# Substitutions in a nanobody against HPr

The target is phosphocarrier protein HPr from a Clostridiales bacterium.

Target sequence: MIKRKVTLGGTVPFTAQRAQQLVALANTFSANILLQDRRGSFNGKSLLGVLSLGKLTGLEVTLIAEGMDEEAAVDALTASLESENEPSLT

Starting nanobody, numbered sequentially: QVQLQESGGGLVQAGGSLRLSCAASGSTSDVFAYGWYRQAPGKEREFVAGILTGGHTYYADSVKGRFTISRDNDTVYLQMNSLKPEDTAVYYCAALSVLYFSEGGGYPYWGQGTQVTVSS

Predicted complex (target, then binder):
């Protein structure tokens, strides 16, 4: 199990496109994926879970991965979450 | 839809190198990540390497330092150095595209695979 604090780049709350990309990427890994903030834990492989995170005002989340590919999952998902590349609504 | 065609597989001795290529065609503008996967006989398909279209690369622990994924537009490469018999597998290219309504978000597109055989 790996826990990593991630500072969200780009738009907060998450756009639908960004949430879809994150969920798609998370589902390529066998590891279980959770995103935590001050209010709770959300399933990183669920669009509803990720969109629930997007209703929060905080810029930091804790990424949790557990599985055979947990290190690759944390590496890829951290890069996606911290991306400064145009995650805007347009 | 996205079509993927792998090439560059073959037979190589342990310690050798191979470079795999994956040509992507079709609706590639919606692709946001590419990856390489492999499947050995009797095993499940496993992740090897991935690249986000923004440039970030990530690797399975078993190949870190030996394999390098790279991308030039719609062509993805896997440079495989210091090959071991354990690397013997069919290697598949994959692409992630977000098609919100009709595709049920997040299903990767797959190539047909290319065989890599590493002899001792």
């Amino acid at each position: 199990m790996i826990k990593r604090k991630v500072t969200l780049g780009g738009t907060v709350p998450f756009t639908a496109q960004r949430a879809q990309q994150l969920v798609a990427l998370a589902n390529t890994f066998s590891a279980n994926i959770l995103l935590q903030d001050r209010r709770g834990s959300f399933n990183g492989k669920s669009l509803l879970g990720v969109l629930s995170l997007g209703k929060l005002t905080g810029l930091e989340v804790t990424l949790i991965a557990e599985g055979m590919d947990e290190e690759a999952a944390v590496d890829a998902l951290t890069a996606s979450l911290e991306s400064e590349n145009e995650p805007s609504l347009t | 839809q996205v079509q993927l065609q792998e090439s560059g597989g073959g037979l190589v001795q342990a310690g050798g190198s191979l470079r795999l290529s994956c040509a992507a065609s079709g609706s590639t503008s919606d692709v946001f990540a590419y990856g390489w996967y492999r499947q050995a006989p009797g095993k499940e398909r496993e992740f090897v390497a991935g690249i986000l279209t923004g440039g970030h690369t990530y690797y399975a622990d078993s190949v870190k330092g030996r394999f390098t994924i790279s991308r030039d537009n719609d062509t993805v490469y896997l440079q495989m150095n210091s090959l071991k018999p354990e690397d013997t597998a069919v290697y598949y290219c994959a692409a992630l595209s977000v098609l919100y309504f009709s595709e049920g978000g997040g299903y990767p597109y797959w190539g047909q695979g290319t065989q890599v055989t590493v002899s001792s």

All structures and binding outcomes here are computer predictions, not measurements.

## Thr53 to Ser, Tyr107 to Phe

The predicted result for this pair is a gain, and it becomes the working design. Neither original residue holds a steady contact. Now Phe107 in CDR3 rests against target Thr28, while Ser53 in CDR2 brushes target Pro87, Ser88 and Leu89. Binder Glu103 and Gly104 also gain hydrogen bonds to target Leu47 and Asn27, respectively. Shedding the hydroxyl at 107 may help CDR3 settle, though either substitution could be responsible.

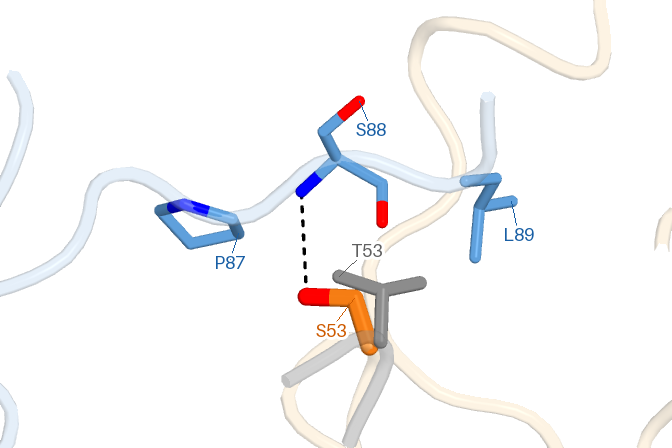
Thr53 to Ser beside target Pro87, Ser88 and Leu89, with the old side chain gray, the new orange and the target blue. In every panel, a dashed line is a polar contact in that particular model; the text follows the consensus of the predictions, so the two can differ.

## Val98 to Tyr, Glu103 to Tyr, Phe107 to His

With these substitutions, the binder is expected to grip far more loosely than the working design, and no reliable pose emerges. Tyrosine may be too bulky where Val98 meets target Gln20 and Gln21, and histidine makes the contact with target Thr28 more polar.

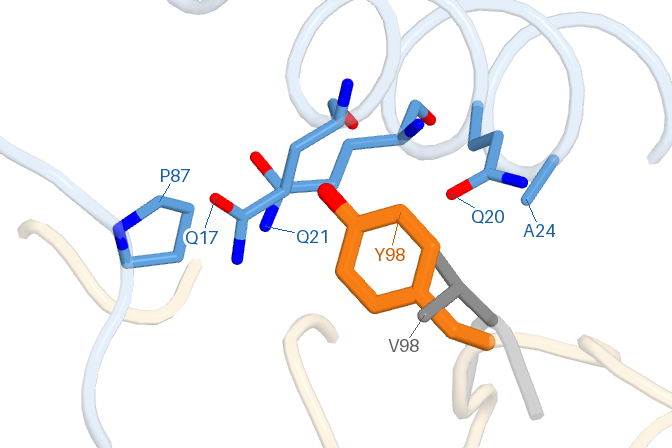
Val98 to Tyr on the earlier pose, near target Gln20 and Gln21.

## Phe32 to Leu, Phe101 to Tyr, Glu103 to Phe

This variant badly underperforms the working design in prediction, with no dependable pose. Phe32 in CDR1 ordinarily covers target Gln21 and Ala24, and Phe101 in CDR3 covers target Val23 and Ala24. Leucine lacks the broad ring face, which may matter, but the three effects cannot be separated.

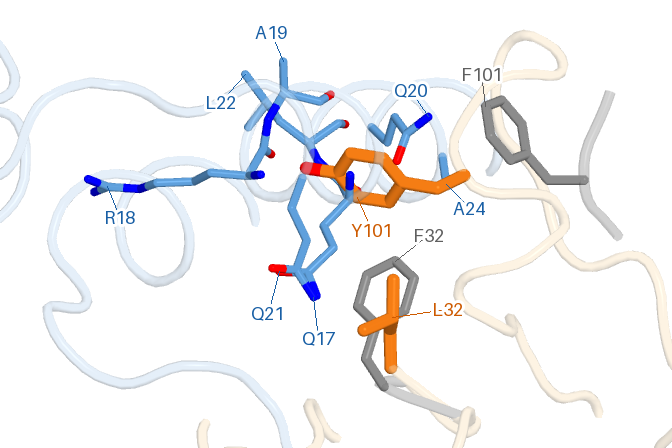
Phe101 to Tyr and Phe32 to Leu on the earlier pose, near target Gln21 and Ala24.

## Tyr34 to Trp, Tyr59 to Met, Phe101 to Arg

The computed call is much worse, and the binder's placement is uncertain. Of the three original residues, only Phe101 makes substantial target contact. Arginine plausibly suits target Val23 and Ala24 poorly, since neither can pair with its charge.

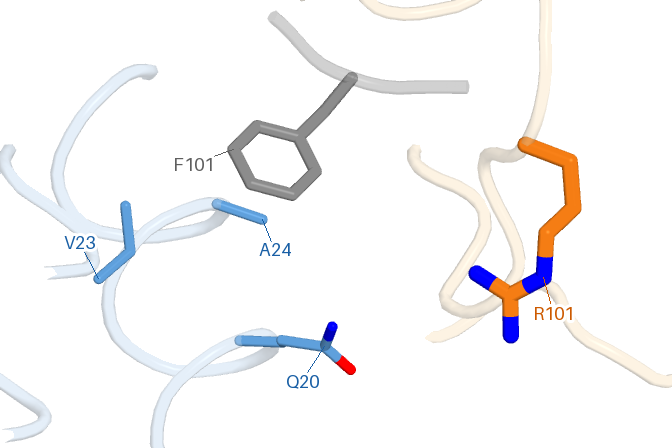
Phe101 to Arg on the earlier pose, near target Val23 and Ala24.

## Phe32 to Val, Leu96 to Phe, Glu103 to Tyr

The binding prediction is a large loss, without a credible pose. Leu96 in CDR3 fits against target Ala24, Leu25 and Thr28. Enlarging it while shrinking Phe32 keeps the surface hydrophobic but probably spoils its fit to the helix.

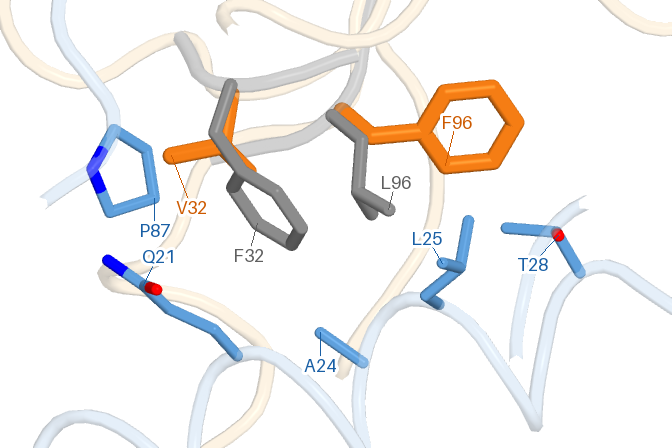
Phe32 to Val and Leu96 to Phe on the earlier pose, near target Ala24, Leu25 and Thr28.

## Asp30 to Ser, Pro108 to Asn

Once these are made, the modelled grip is much looser and the binder sits differently. Neither position, in CDR1 and CDR3 respectively, holds a steady contact before or after, so their contacts do not explain the result.

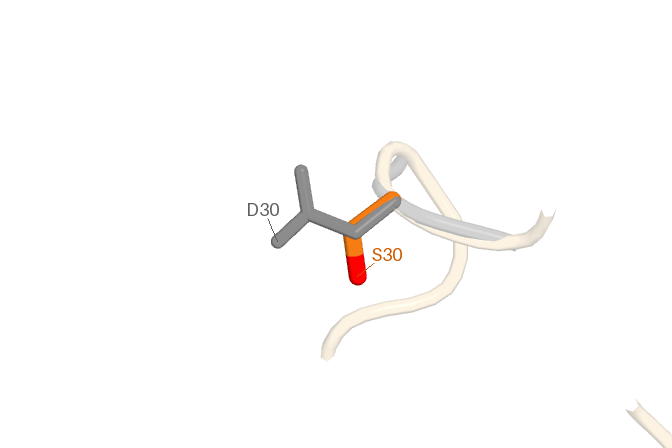
Asp30 to Ser, with the old binder laid onto the new pose and no target residue close enough to draw.

## Ser29 to Gly, Ser53 to Gln, Tyr58 to Pro

The prediction puts this variant far behind the working design, with no settled pose. The serines only graze the target, whereas Tyr58 in CDR2 lies against target Phe29, Asp75 and Ala76. Proline removes that ring and constrains the backbone, making it the likeliest cause.

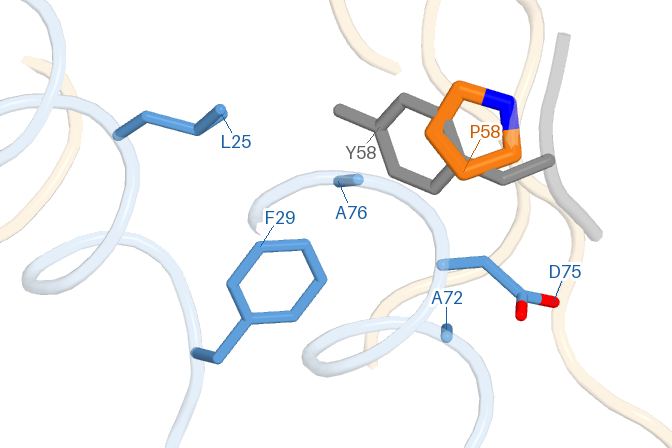
Tyr58 to Pro, near target Phe29, Asp75 and Ala76.

## Ser53 to Phe, Gly106 to Asn

The predicted call is worse. Phe53 gains packing against target Pro87, while Asn106 in CDR3 keeps only one of glycine's light contacts, with target Asn27. Elsewhere, binder Tyr37 loses its hydrogen bond to the backbone of target Thr28, and Glu103 loses its hold on target Ser46 and Leu47. These losses apparently outweigh the new contact.

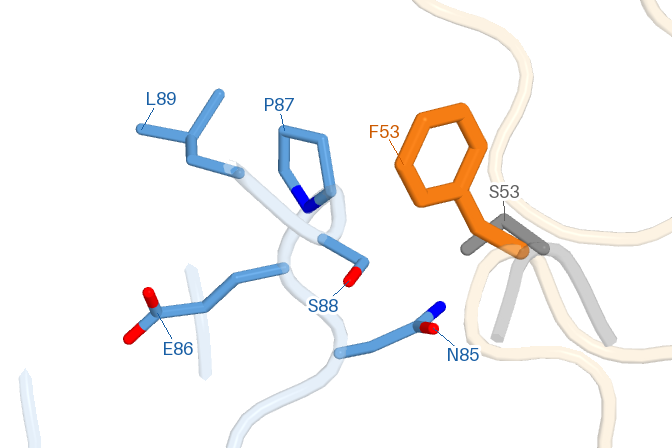
Ser53 to Phe, near target Pro87, Ser88 and Leu89.

## Phe32 to Gly, Leu52 to Met, Ser53 to Asn

The computed outcome is a heavy loss, and no trustworthy pose remains. Glycine strips away the ring covering target Gln21 and Ala24. In CDR2, flexible methionine replaces the branched leucine resting on target Leu25. Together they probably weaken the hydrophobic center of the interface.

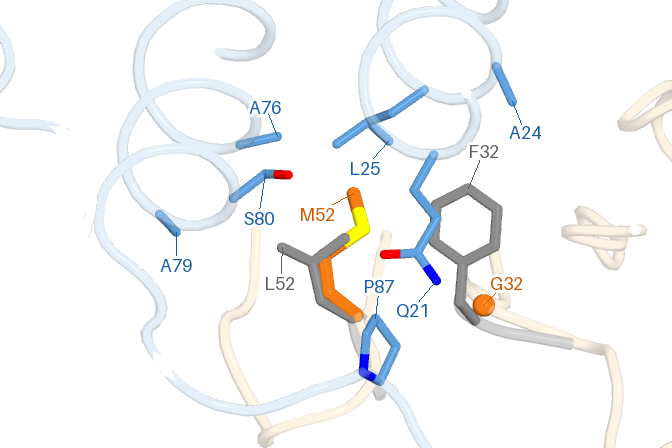
Leu52 to Met and Phe32 to Gly on the earlier pose, near target Gln21, Ala24 and Leu25.

## Val98 to Leu, Ser102 to Glu, Gly105 to Lys

With these CDR3 substitutions, the binder is predicted to grip more tightly, and the variant becomes the working design. Leu98 retains valine's contacts with target Gln20 and Gln21, perhaps covering their nonpolar stems better. Lys105 newly skims target Asn27, Glu102 makes no steady contact, and binder Phe32 loses contact with target Ala24. No single substitution clearly explains the gain.

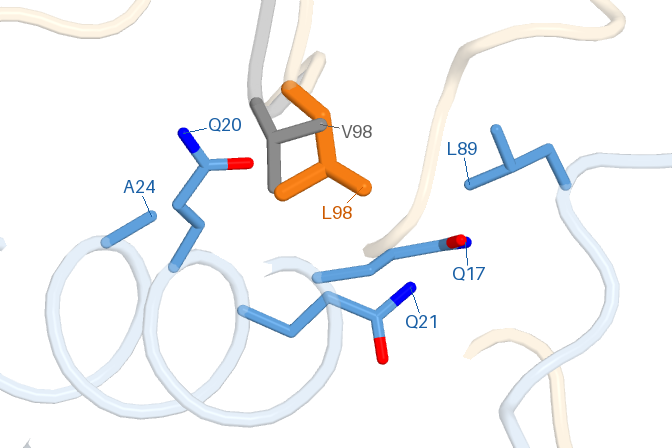
Val98 to Leu, near target Gln20 and Gln21.

## Ser29 to Phe, Val31 to Lys, Tyr59 to Ser

This set falls far short of the working design in prediction, and its pose is unresolved. The two CDR1 residues have no steady contact to lose, and Tyr59 only brushes target Ala72. Contacts offer little explanation, though loop shape may be disturbed.

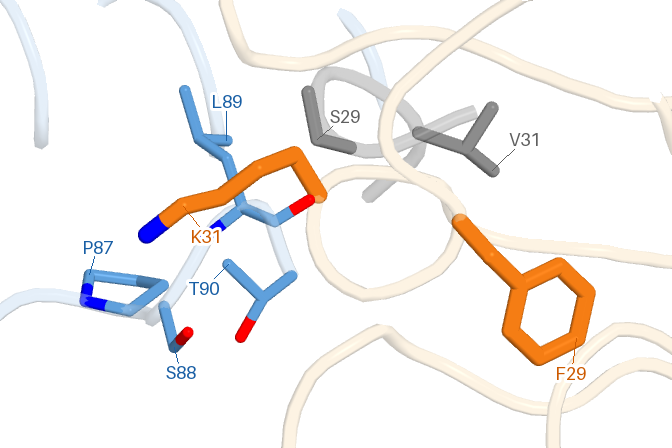
Ser29 to Phe and Val31 to Lys on the earlier pose, near target Pro87, Ser88 and Leu89.

## Thr28 to Pro, Thr57 to Leu, Leu98 to Ala

The modelled call is essentially no difference, so the working design stays. Binder position 28 still lacks steady contact, and position 57 still grazes target Asp75. Ala98 keeps target Gln20 but loses Gln21, suggesting that this site tolerates a smaller side chain.

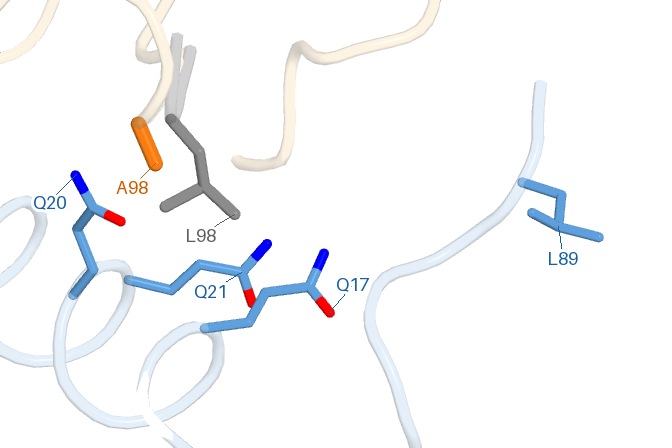
Leu98 to Ala, near target Gln20 and Gln21.

## Thr57 to Asn, Tyr58 to Arg, Leu96 to Phe

The prediction here is a steep loss, with no convincing pose. Arginine might pair with target Asp75, but it gives up Tyr58's aromatic packing against target Phe29 and Ala76. Phe96 may again crowd the helix around target Leu25.

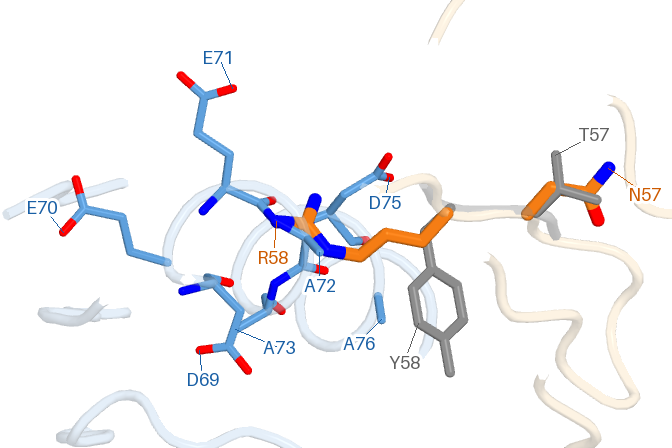
Tyr58 to Arg and Thr57 to Asn on the earlier pose, near target Ala72, Asp75 and Ala76.

## Asp30 to Ser, Phe101 to Tyr, Pro108 to Asn

Once these are made, the expected grip is tighter, and this becomes the working design. Tyr101 keeps target Ala24 but drops phenylalanine's contacts with Val23 and Asn27. Ser30 and Asn108 make no steady contact. Binder Phe32 regains target Ala24, while binder Phe47, Leu96 and Glu103 lose target Ala72, Thr28 and Ser46, respectively.

These contacts do not readily explain the gain. All three substitutions appeared earlier in losing variants, so context seems to matter. The working design has also changed since Ser30 and Asn108 were tried, so Tyr101 cannot take sole credit.

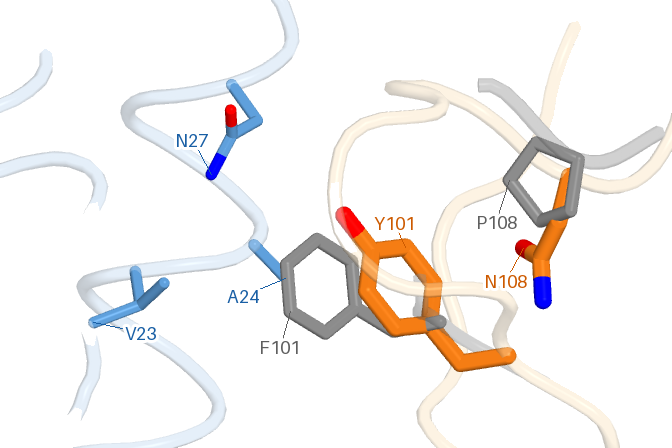
Phe101 to Tyr and Pro108 to Asn, with target Val23, Ala24 and Asn27.

## Tyr59 to Phe, Tyr101 to Asn, Gly106 to Ala

In prediction, this variant trails the working design by a wide margin. Phe59 still brushes target Ala72, but Asn101 loses the ring's contact with target Ala24. Ala106 shifts from glycine's light contact with target Asn27 and Thr28 toward Ala24. Lost aromatic packing or a stiffer CDR3 could be responsible.

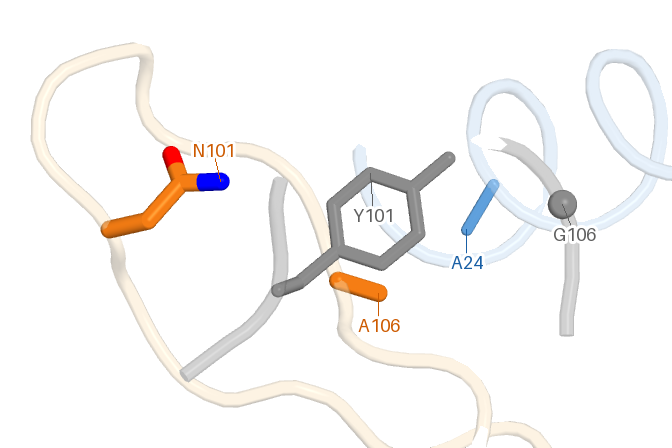
Gly106 to Ala and Tyr101 to Asn near target Ala24, with the old binder laid onto the new pose.

## Glu103 to Asn, Gly106 to Asp, Phe107 to Asp

The computed call is far worse, with no reliable placement. Glu103 by now only grazes target Leu47. The aspartates put adjacent negative charges beside uncharged target Asn27 and Thr28, probably a poor exchange for a flexible glycine and a packed ring.

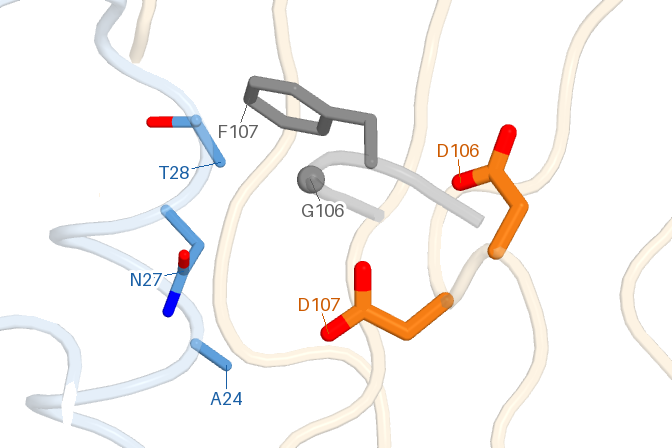
Phe107 to Asp and Gly106 to Asp on the earlier pose, near target Asn27 and Thr28.

## Phe32 to Met, Leu52 to Asp, Gly104 to Asn

The predicted result is a large loss, and the pose is uncertain. Aspartate would bring a charge against hydrophobic target Leu25, likely at a cost in shed water. The variant also gives up the Phe32 ring and a glycine that skims target Asn27.

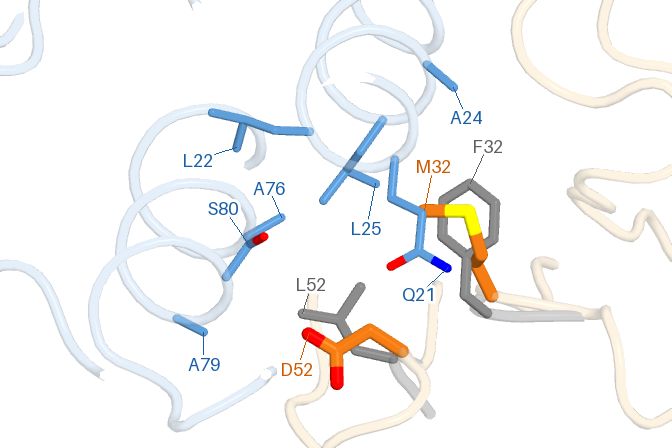
Phe32 to Met and Leu52 to Asp on the earlier pose, near target Gln21, Ala24 and Leu25.

## Leu52 to Arg, Phe107 to Val

With this pair, the modelled grip is far looser, and no dependable pose appears. A positive charge seems no more suitable beside target Leu25 than a negative one, although valine may also be too short to replace Phe107 against target Thr28.

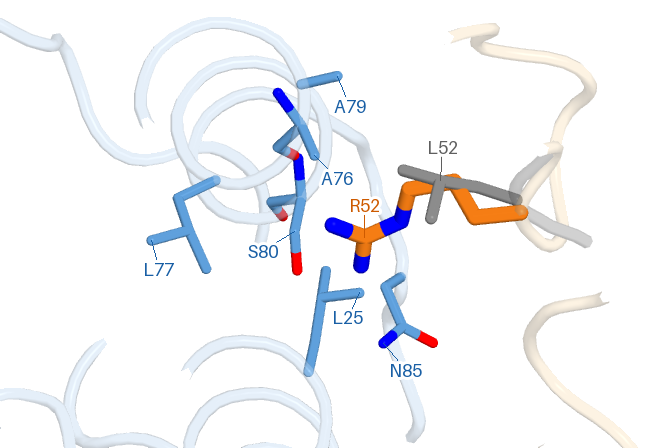
Leu52 to Arg on the earlier pose, near target Leu25, Ala76 and Ala79.

## The final design and what the target favors

The best design overall carries Ser30, Ser53, Leu98, Tyr101, Glu102, Lys105, Phe107 and Asn108. It is predicted to bind far better than the starting nanobody, with a confidently modelled interface.

Final sequence: QVQLQESGGGLVQAGGSLRLSCAASGSTSSVFAYGWYRQAPGKEREFVAGILSGGHTYYADSVKGRFTISRDNDTVYLQMNSLKPEDTAVYYCAALSLLYYEEGKGFNYWGQGTQVTVSS

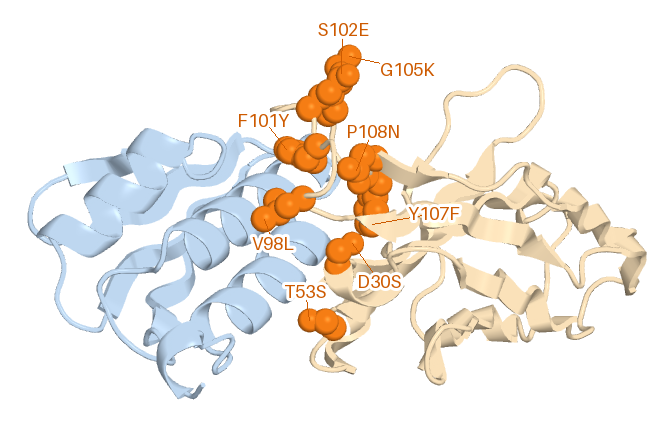
The final complex, with the target pale blue, the binder pale orange and side chains that differ from the start as orange spheres.

The predictions favor close, largely nonpolar coverage of the target helix from Gln20 to Thr28. That means rings at binder positions 32 and 101 over target Ala24, leucines at 52 and 96 against target Leu25, and phenylalanine at 107 against target Thr28. Position 98 accepts a small or medium aliphatic side chain beside target Gln20.

On the neighboring helix, binder Tyr58 bridges target Asp75 and Ala76 to Phe29. Binder His56 hydrogen-bonds to target Asp75, and framework Lys64 forms a salt bridge with target Glu71, despite the like charge of binder Asp61 nearby. Those last three binder positions remain untested.

The predictions argue against charges at 52, 101 or 107, larger rings in place of the aliphatic residues at 96 or 98, and replacing Phe32, Tyr58 or Gly106. Because every variant combines substitutions, these preferences are inferences about individual positions.